Engineer: The target is the sulfur carrier subunit of molybdopterin synthase, from the Terrabacteria group. The site spans strands and loops, with acidic side chains beside a hydrophobic patch.

Target sequence: MASRILKAVITHEMRPHRPMKIAIKLFAGLRDRAGTGDLSVELPEGATVRDAIEAAQHNAPKKWAAPTSLMAAVNNEYVEFTDTVADGDELALIPPVSGG

Starting antibody Fv: VH: QVQLQESGGGLVQPRGSLKLSCAASGFTSTSKRMNWVRQAPGKGLEWVARIKKNPGSTATYYADSVRDRFTISRDDSQSMLYLQMNNLKTEDTGIYYCVRPKHPPSPQYWGQGTTLTVSS VL: DIQLTQSPSSLAVSAGEKVTMNCKSSQNLLPRNGITMLPAWYRQKPGQSPKLLIYWFNNRASGVPDRFTGSGSGTDFTLTISSVQAEDLAVYYCKQNYKVWTFGGGTKLEIK

Co-folded model of the target and the binder:
């Protein structure tokens, strides 16, 4: 009894503050500039989409700058850069398409 | 093992009120975003409301057809999503689905729906 | 708000035939700088909840056969079923999710 209760409490209340793993999907010209279309970043709990973009820039094989009209989607839903991400999220970075 | 189960539908007279519930079970984490979608008999799908939760804040969004009459809310400790519906109209009649977005490896989930009938 | 208009409202085809159905948005789905993404497509079989088939960039959801493809750009989008099967009897909805969700009115597919 007490061991199961303590174990449940420890598991729930004592969960380590593990870094979140976020899968980044880079499309079109961003993929080419970053040197990959897929990468993973680790972020602390409470991190935002903006934090994930910055981590992706840091972790990419090539240095790349975010376009001024970049859009973001988490798990296929558009989000604001100030929205938080969650462990296991897929973050798609969607560059503008040229008018041509 | 994962499940979304809506409940609370029924027959209500116009201008009445009703509260729908959606119980989420079997998921490894709480979704930050949840939606309600409805479907009138023999008609298409209509988005109703969204709730988005960030630390320290909660944002809600509503279709124009229900703004100021419906309130979406959640209780994460019980894994519940709610839709409070006030001043009901006959055009609110339909099946109401709760929708949990994709969270890999889990796909997007829809509940089985709960039926609201607004009729005098 | 963005409106989606689907056409035709219904159609009937024989098994094995190719089917196309259309979704037109009242605005570019990504209005900044003419950015355009494919809308999502849903299938609702009789008596069932809707199921996601296709999401942006023509990605098929898990378990969706490769006979289903999405296409289009700007404001005009198409769902194609390359060889219709009996189990494809359903209503098909397009959806955009820029800020809020908007569904089209649906296209009912019947199998002769």
């Amino acid at each position: 009894m007490a061991s199961r209760i303590l174990k449940a409490v420890i598991t729930h209340e004592m969960r380590p503050h593990r870094p979140m793993k976020i899968a980044i999907k880079l499309f079109a010209g961003l993929r080419d500039r970053a040197g990959t279309g897929d990468l993973s970043v680790e972020l602390p709990e409470g991190a935002t989409v903006r934090d994930a973009i910055e981590a992706a820039q840091h972790n990419a094989p090539k240095k790349w700058a975010a376009p001024t009209s970049l859009m973001a989607a988490v798990n296929n839903e558009y989000v604001e850069f100030t929205d938080t991400v969650a462990d296991g999220d897929e973050l798609a970075l969607i560059p503008p398409v040229s008018g041509g | 093992q994962v499940q979304l189960q809506e409940s609370g539908g029924g027959l209500v007279q116009p201008r009445g009120s009703l509260k729908l519930s959606c119980a989420a079970s079997g998921f490894t984490s709480t979704s930050k975003r949840m939606n309600w979608v409805r479907q009138a008999p023999g008609k298409g799908l209509e988005w109703v409301a969204r709730i988005k939760k960030n630390p320290g804040s909660t944002a809600t969004y509503y279709a124009d057809s229900v703004r100021d009459r419906f309130t979406i809310s959640r209780d994460d400790s019980q894994s519940m999503l709610y839709l409070q519906m006030n001043n009901l109209k006959t055009e609110d009649t339909g099946i109401y689905y709760c929708v949990r977005p994709k969270h890999p490896p889990s796909p997007q989930y829809w509940g089985q729906g709960t039926t609201l009938t607004v009729s005098s | 708000d963005i409106q989606l208009t689907q056409s035709p409202s219904s159609l009937a085809v024989s098994a094995g035939e190719k089917v196309t159905m259309n979704c037109k948005s009242s605005q570019n789905l990504l209005p900044r700088n003419g950015i355009t993404m494919l809308p999502a497509w849903y299938r609702q079989k009789p008596g069932q909840s809707p199921k996601l088939l296709i999401y942006w960039f023509n990605n098929r959801a898990s378990g969706v056969p490769d006979r289903f493809t999405g296409s289009g750009s700007g404001t005009d989008f198409t769902l194609t079923i390359s060889s219709v099967q009996a189990e494809d009897l359903a209503v098909y909805y397009c959806k955009q999710n820029y800020k809020v969700w908007t569904f089209g009115g649906g296209t009912k597919l019947e199998i002769k």

Analyst: Every structure and outcome here is a prediction, with no binding measurements involved. Numbering is sequential along each chain. Antibody residues are marked heavy-chain or light-chain; the rest are the target's.

Engineer: The starting design is our reference. What does light-chain Y98G, in CDR-L3, do?

Analyst: It ranks higher and becomes the reference. The tyrosine lies against target Met71, whereas glycine only grazes Tyr78. The pose shifts, bringing light-chain Met37 onto Met71 and heavy-chain Lys102 onto Asn76, so removing the ring may let the antibody settle better.

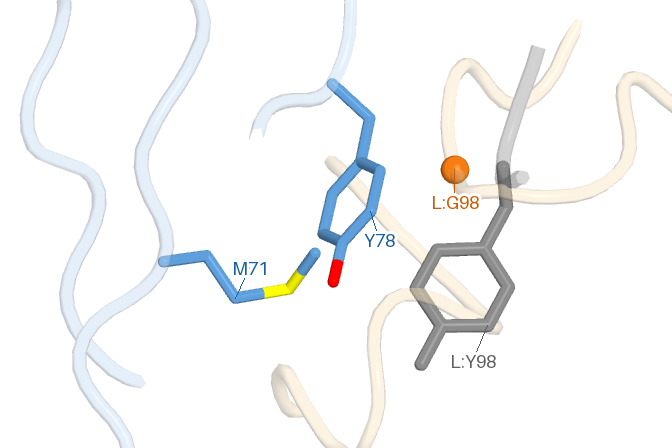
Light-chain Y98G, old side chain gray and new orange, with target Met71 and Tyr78 in blue. Throughout, dashed lines are the polar contacts of just the one model drawn; the discussion ignores those that don't recur across predictions.

Engineer: And heavy-chain K102N with light-chain N28F, P31S and N59Y?

Analyst: That design is far less likely to bind, by the model, and has no reliable pose. In the reference, the CDR-H3 lysine forms a salt bridge with Glu90, and the CDR-L1 proline meets Ser69, Met71 and Pro96. Either loss could matter, but the trial doesn't separate the mutations.

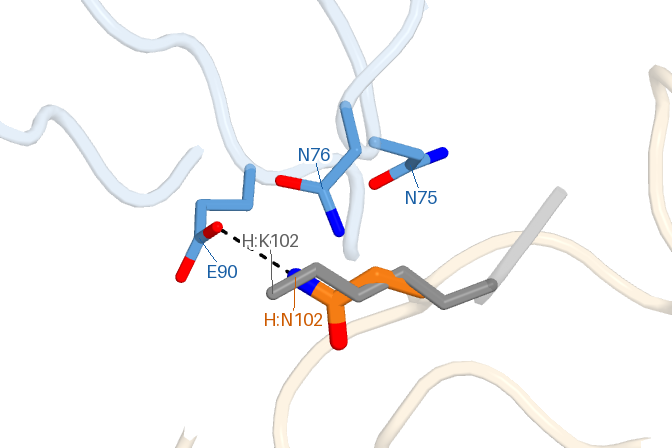
Heavy-chain K102N with target Asn75, Asn76 and Glu90.

Engineer: What about heavy-chain P101I, in CDR-H3?

Analyst: It ranks far lower. Proline rests against Glu77, while the variant cannot be placed with confidence. Proline's constrained backbone may hold the loop in a useful shape.

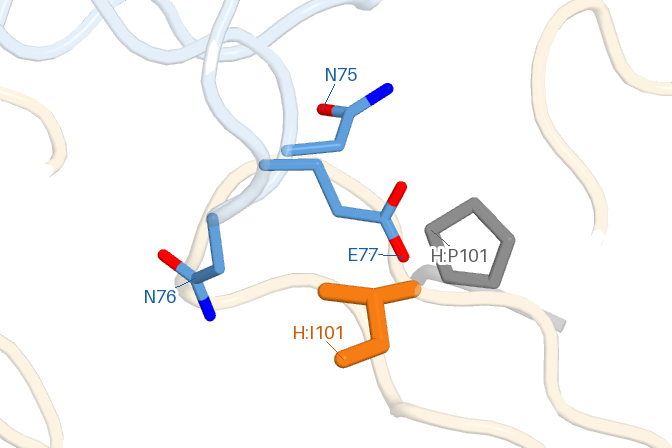
Heavy-chain P101I, overlaid on the earlier pose, with target Asn75, Asn76 and Glu77.

Engineer: How do light-chain L29W, R32P, M37Y and Y55M fare?

Analyst: They are predicted to stabilize the complex, and all join the reference. At light-chain position 37, methionine contacts Met71, Ala73 and Tyr78. In the shifted pose, tyrosine covers Met71, Pro95 and Pro96 and hydrogen-bonds to the Ser69 backbone, plausibly using both ring and hydroxyl. Light-chain Met55, in the framework, keeps the packing on Asn76, and the other two positions have no stable contact before or after. This trial alone cannot assign credit.

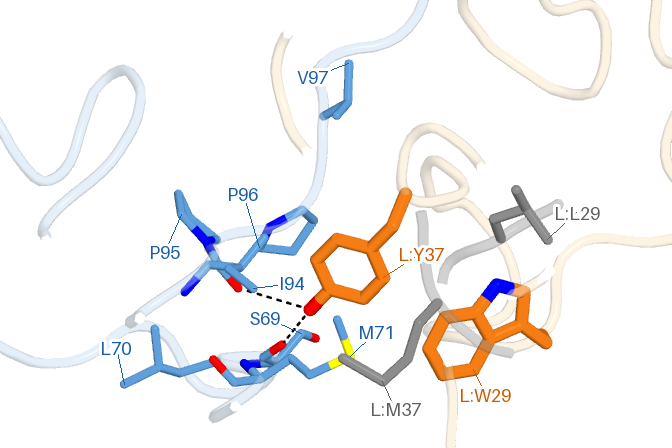
Light-chain M37Y and L29W, old binder overlaid on the new pose, with target Ser69, Met71, Pro95 and Pro96.

Engineer: What about heavy-chain K32E and R33Y with light-chain Y37E and M55H?

Analyst: The combination is inferior by the score. CDR-H1 loses its hydrogen bonds to Thr84 and salt bridge to Glu77, though its new tyrosine reaches Val79 and Asp83. Light-chain His55 hydrogen-bonds to Asn76, but light-chain Glu37 leaves the hydrophobic patch. Added negative charge probably suits this acidic site poorly.

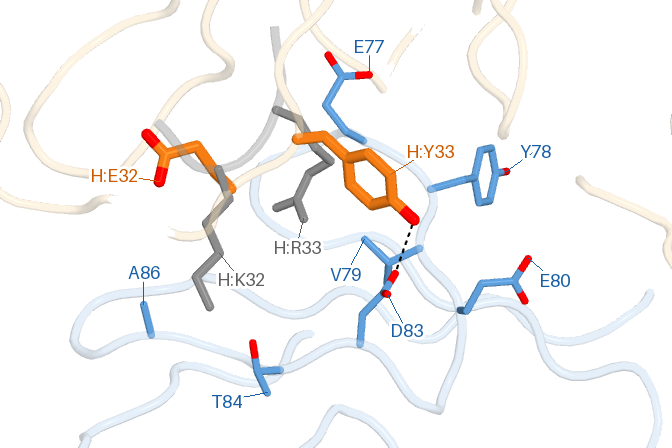
Heavy-chain R33Y and K32E with target Glu77, Val79, Asp83 and Thr84.

Engineer: And heavy-chain P101G and K102Y with light-chain Y37S and F57G?

Analyst: They are predicted to destabilize the complex greatly. The pose moves, the Glu90 salt bridge disappears, and the smaller light-chain residues give up packing around Phe27, Met71 and Pro95. A new salt bridge from heavy-chain Arg50 to Glu77 apparently cannot compensate.

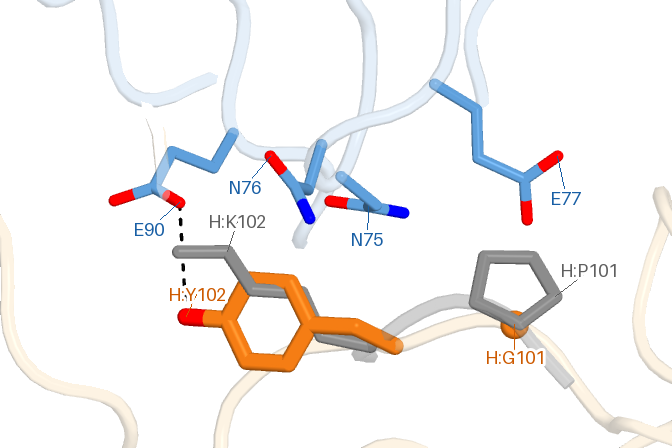
Heavy-chain K102Y and P101G with target Asn75, Glu77 and Glu90.

Engineer: What happens with heavy-chain N54Q, K102H and H103Y plus light-chain I35M?

Analyst: The design ranks much lower. Glutamine keeps Asp83 but loses the hydrogen bonds to Thr84, and histidine offers Glu90 a hydrogen bond in place of a salt bridge. Those losses may outweigh the tyrosine's new packing on Gly88 and Asp89 and the methionine's on Pro96.

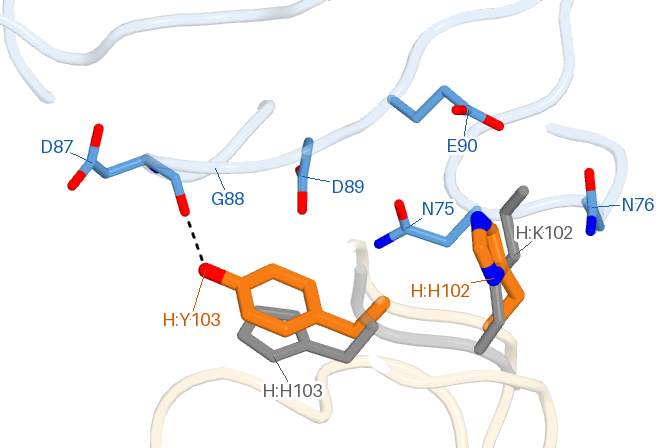
Heavy-chain K102H and H103Y with target Asn75, Gly88, Asp89 and Glu90.

Engineer: What if light-chain W29L restores the original CDR-L1 leucine?

Analyst: It is inferior by the score, so tryptophan contributes in this background. Neither residue holds a steady contact with the target, so the contacts don't explain why.

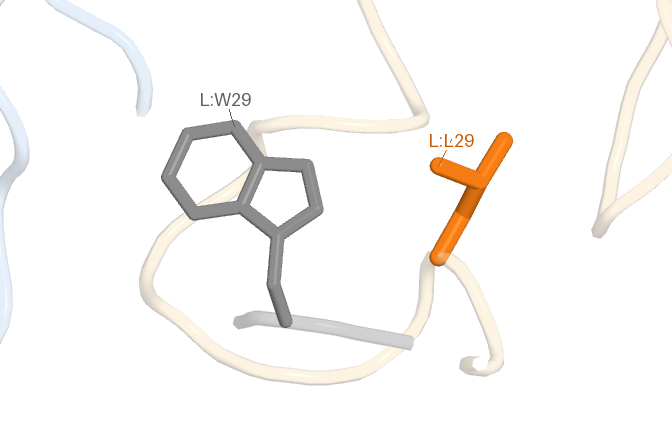
Light-chain W29L, old binder overlaid on the new pose, with no target residue near enough to draw.

Engineer: And heavy-chain P101N with light-chain L38I, M55F and G98T?

Analyst: That variant is much less likely to bind, by the model, and no dependable pose emerges. It replaces the proline against Glu77 and the methionine against Asn76. The earlier isoleucine result makes the proline a suspect, though any of these mutations could contribute.

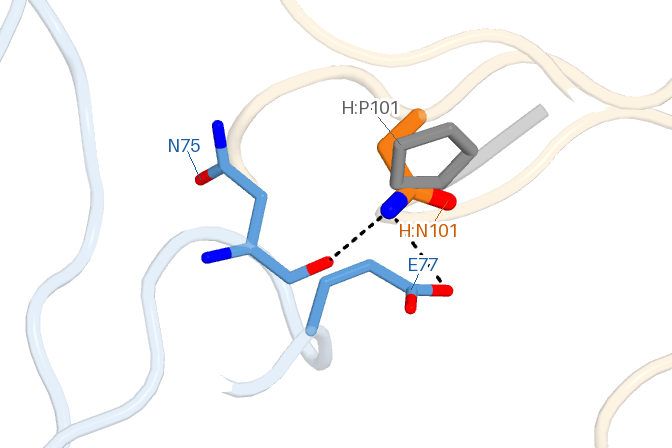
Heavy-chain P101N with target Asn75 and Glu77.

Engineer: How about light-chain F57L, in CDR-L2?

Analyst: It is predicted to destabilize the complex substantially. Phenylalanine sits against Phe27, Ala28 and Pro95, while leucine makes no lasting contact. Hydrophobicity alone seems insufficient without the ring's reach and flat face.

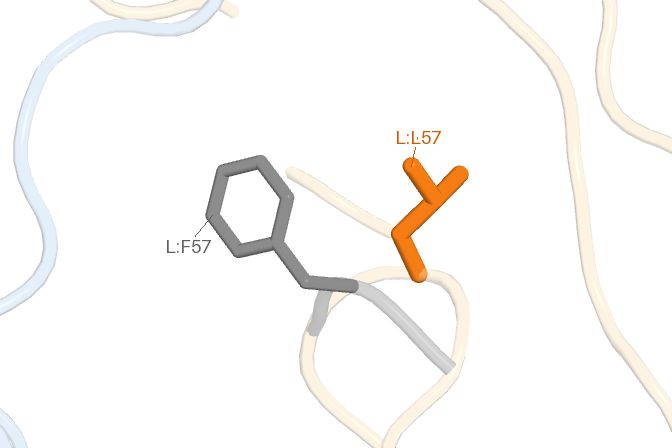
Light-chain F57L, old binder overlaid on the new pose, with no target residue within drawing range.

Engineer: And heavy-chain K52Y, in CDR-H2?

Analyst: It is far inferior by the score. Tyrosine still touches Asp83 and hydrogen-bonds to it, but cannot reproduce lysine's salt bridge. That suggests the positive charge matters here.

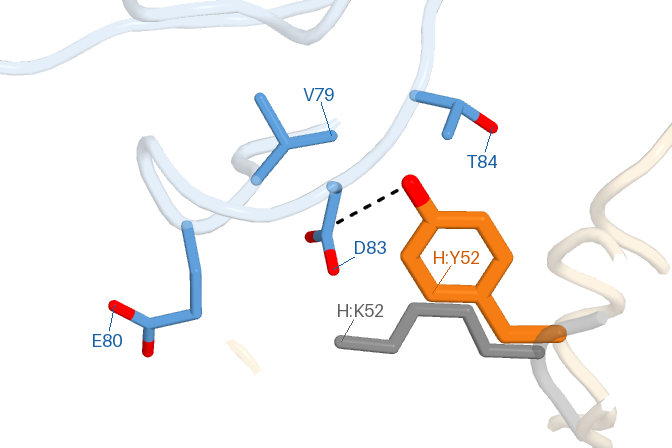
Heavy-chain K52Y with target Val79, Glu80, Asp83 and Thr84.

Engineer: What do heavy-chain K32Y, R33S and R50W do with light-chain P31A?

Analyst: They rank far lower, leaving the pose uncertain. The mutations remove the lysine that bonds to Thr84, the arginine paired with Glu77 and another arginine nearby. Stripping positive charge opposite an acidic surface is a plausible cause.

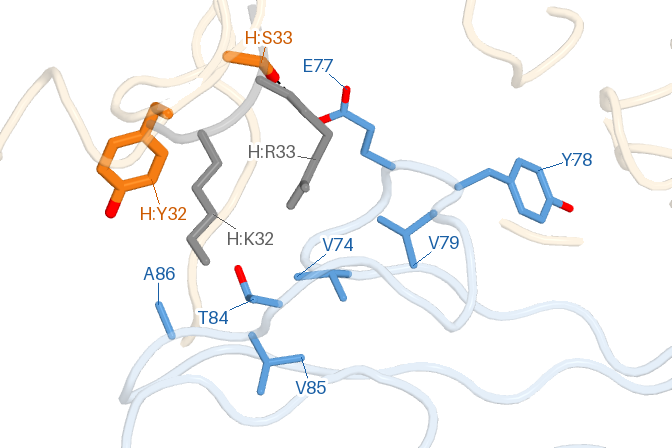
Heavy-chain R33S and K32Y with target Glu77 and Thr84.

Engineer: What about heavy-chain N54Q and P104V with light-chain I35V and Y37F?

Analyst: The design is less likely to bind, by the model. Glutamine again loses Thr84. Phenylalanine keeps Met71, now shared with light-chain Val35, but lacks tyrosine's hydrogen bond to Ser69 and its packing on Pro95 and Pro96. Either chain could be responsible.

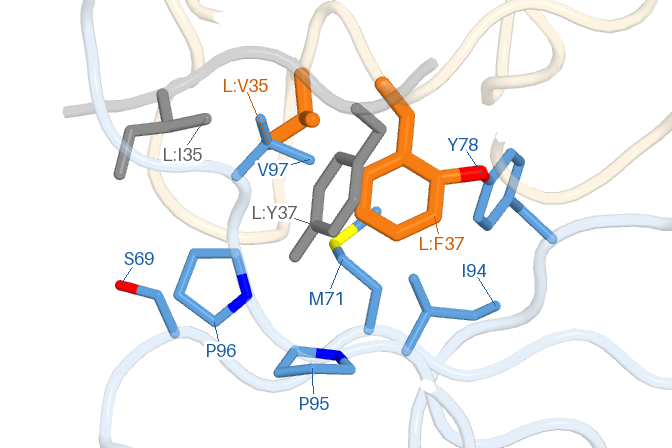
Light-chain Y37F and I35V with target Ser69, Met71, Pro95 and Pro96.

Engineer: And light-chain G98D?

Analyst: It ranks much lower. Glycine only brushes Tyr78, and aspartate finds no steady partner. Packing on Tyr78 passes from light-chain Lys99 to light-chain Asn97. Since glycine also outranks tyrosine here, small size or backbone freedom may be what CDR-L3 needs.

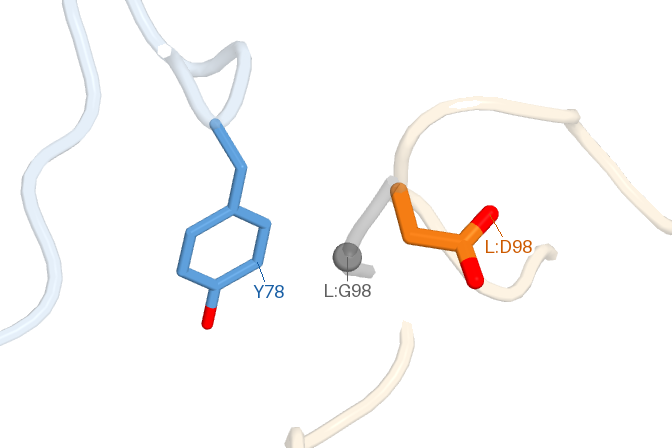
Light-chain G98D with target Tyr78.

Engineer: How does heavy-chain K102F fare with light-chain M55Y, N97S and K99I?

Analyst: The set is predicted to destabilize the complex. In a shifted pose, phenylalanine and isoleucine retain much of the lysines' packing but lose the salt bridges to Glu90 and Glu80. The tyrosine's new hydrogen bond to Glu90 is perhaps too little to offset that.

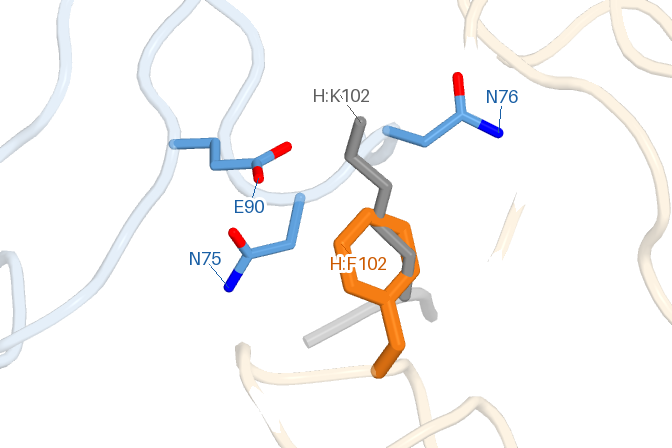
Heavy-chain K102F with target Asn75, Asn76 and Glu90.

Engineer: What does light-chain W56L, in CDR-L2, do?

Analyst: It is far inferior by the score, with no trustworthy pose. Tryptophan spans Phe27, Met71, Ala73, Asn76 and Ile94, a surface that leucine is probably too small to cover.

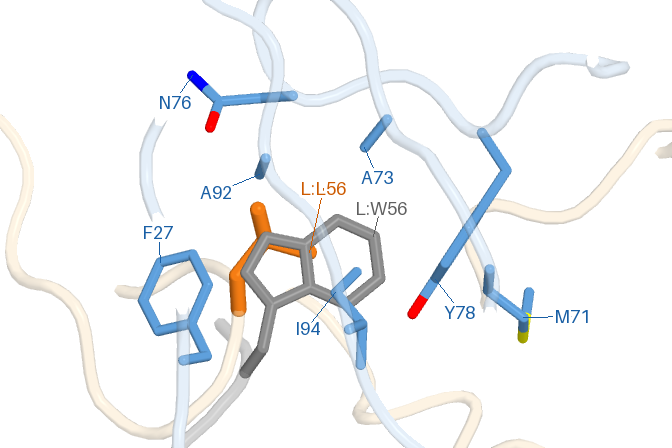
Light-chain W56L with target Phe27, Met71, Ala73, Asn76 and Ile94.

Engineer: And heavy-chain H103L with light-chain Y37L, F57M and N59F?

Analyst: That design ranks far lower, and its placement is unresolved. In the reference, the histidine only skims the target and the asparagine touches Phe27, while the replaced light-chain rings cover much of the hydrophobic patch. Losing them is a likely but unisolated cause.

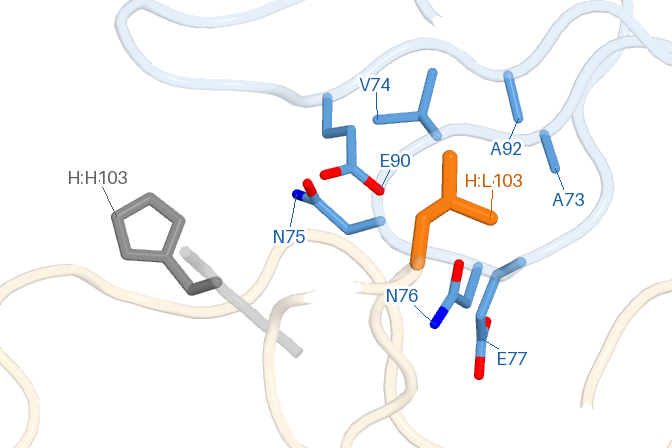
Heavy-chain H103L, overlaid on the earlier pose, with target Asn75, Asn76 and Glu90.

Engineer: Which design is best overall?

Analyst: The one from the fourth trial, carrying light-chain L29W, R32P, M37Y, Y55M and Y98G. It ranks far higher than the start, with moderate confidence in its predicted interface.

Its sequence: VH: QVQLQESGGGLVQPRGSLKLSCAASGFTSTSKRMNWVRQAPGKGLEWVARIKKNPGSTATYYADSVRDRFTISRDDSQSMLYLQMNNLKTEDTGIYYCVRPKHPPSPQYWGQGTTLTVSS VL: DIQLTQSPSSLAVSAGEKVTMNCKSSQNWLPPNGITYLPAWYRQKPGQSPKLLIMWFNNRASGVPDRFTGSGSGTDFTLTISSVQAEDLAVYYCKQNGKVWTFGGGTKLEIK

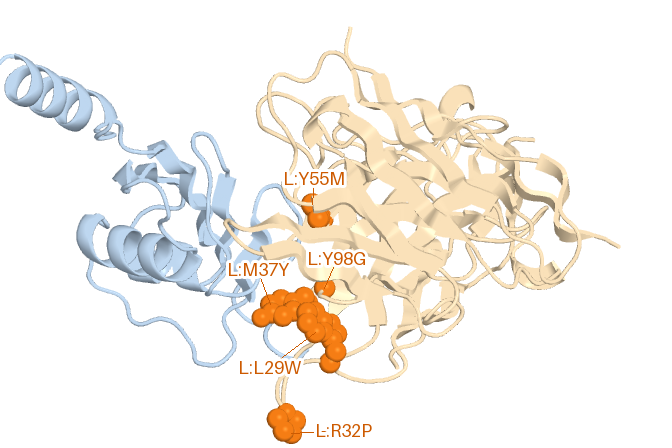
The final complex, target pale blue and binder pale orange, with side chains that differ from the start as orange spheres.

Engineer: So what does this target want from a binder?

Analyst: The predictions favor aromatic rings on the hydrophobic patch around Phe27, Met71 and Pro95. Single mutations support light-chain Trp56 and Phe57, while support for light-chain Tyr37 comes only from combinations.

They also favor positive charges facing the acids: heavy-chain Lys52 at Asp83, heavy-chain Arg33 at Glu77, heavy-chain Lys102 at Glu90 and light-chain Lys99 at Glu80, though only the first is tested alone. Heavy-chain Lys32 and Asn54 add hydrogen bonds to Thr84. Heavy-chain Pro101 and light-chain Gly98 and Trp29 are preferred too, possibly for loop shape.

The changes to avoid, by these predictions, are shrinking the rings, neutralizing or reversing the positive charges, and replacing that proline or glycine.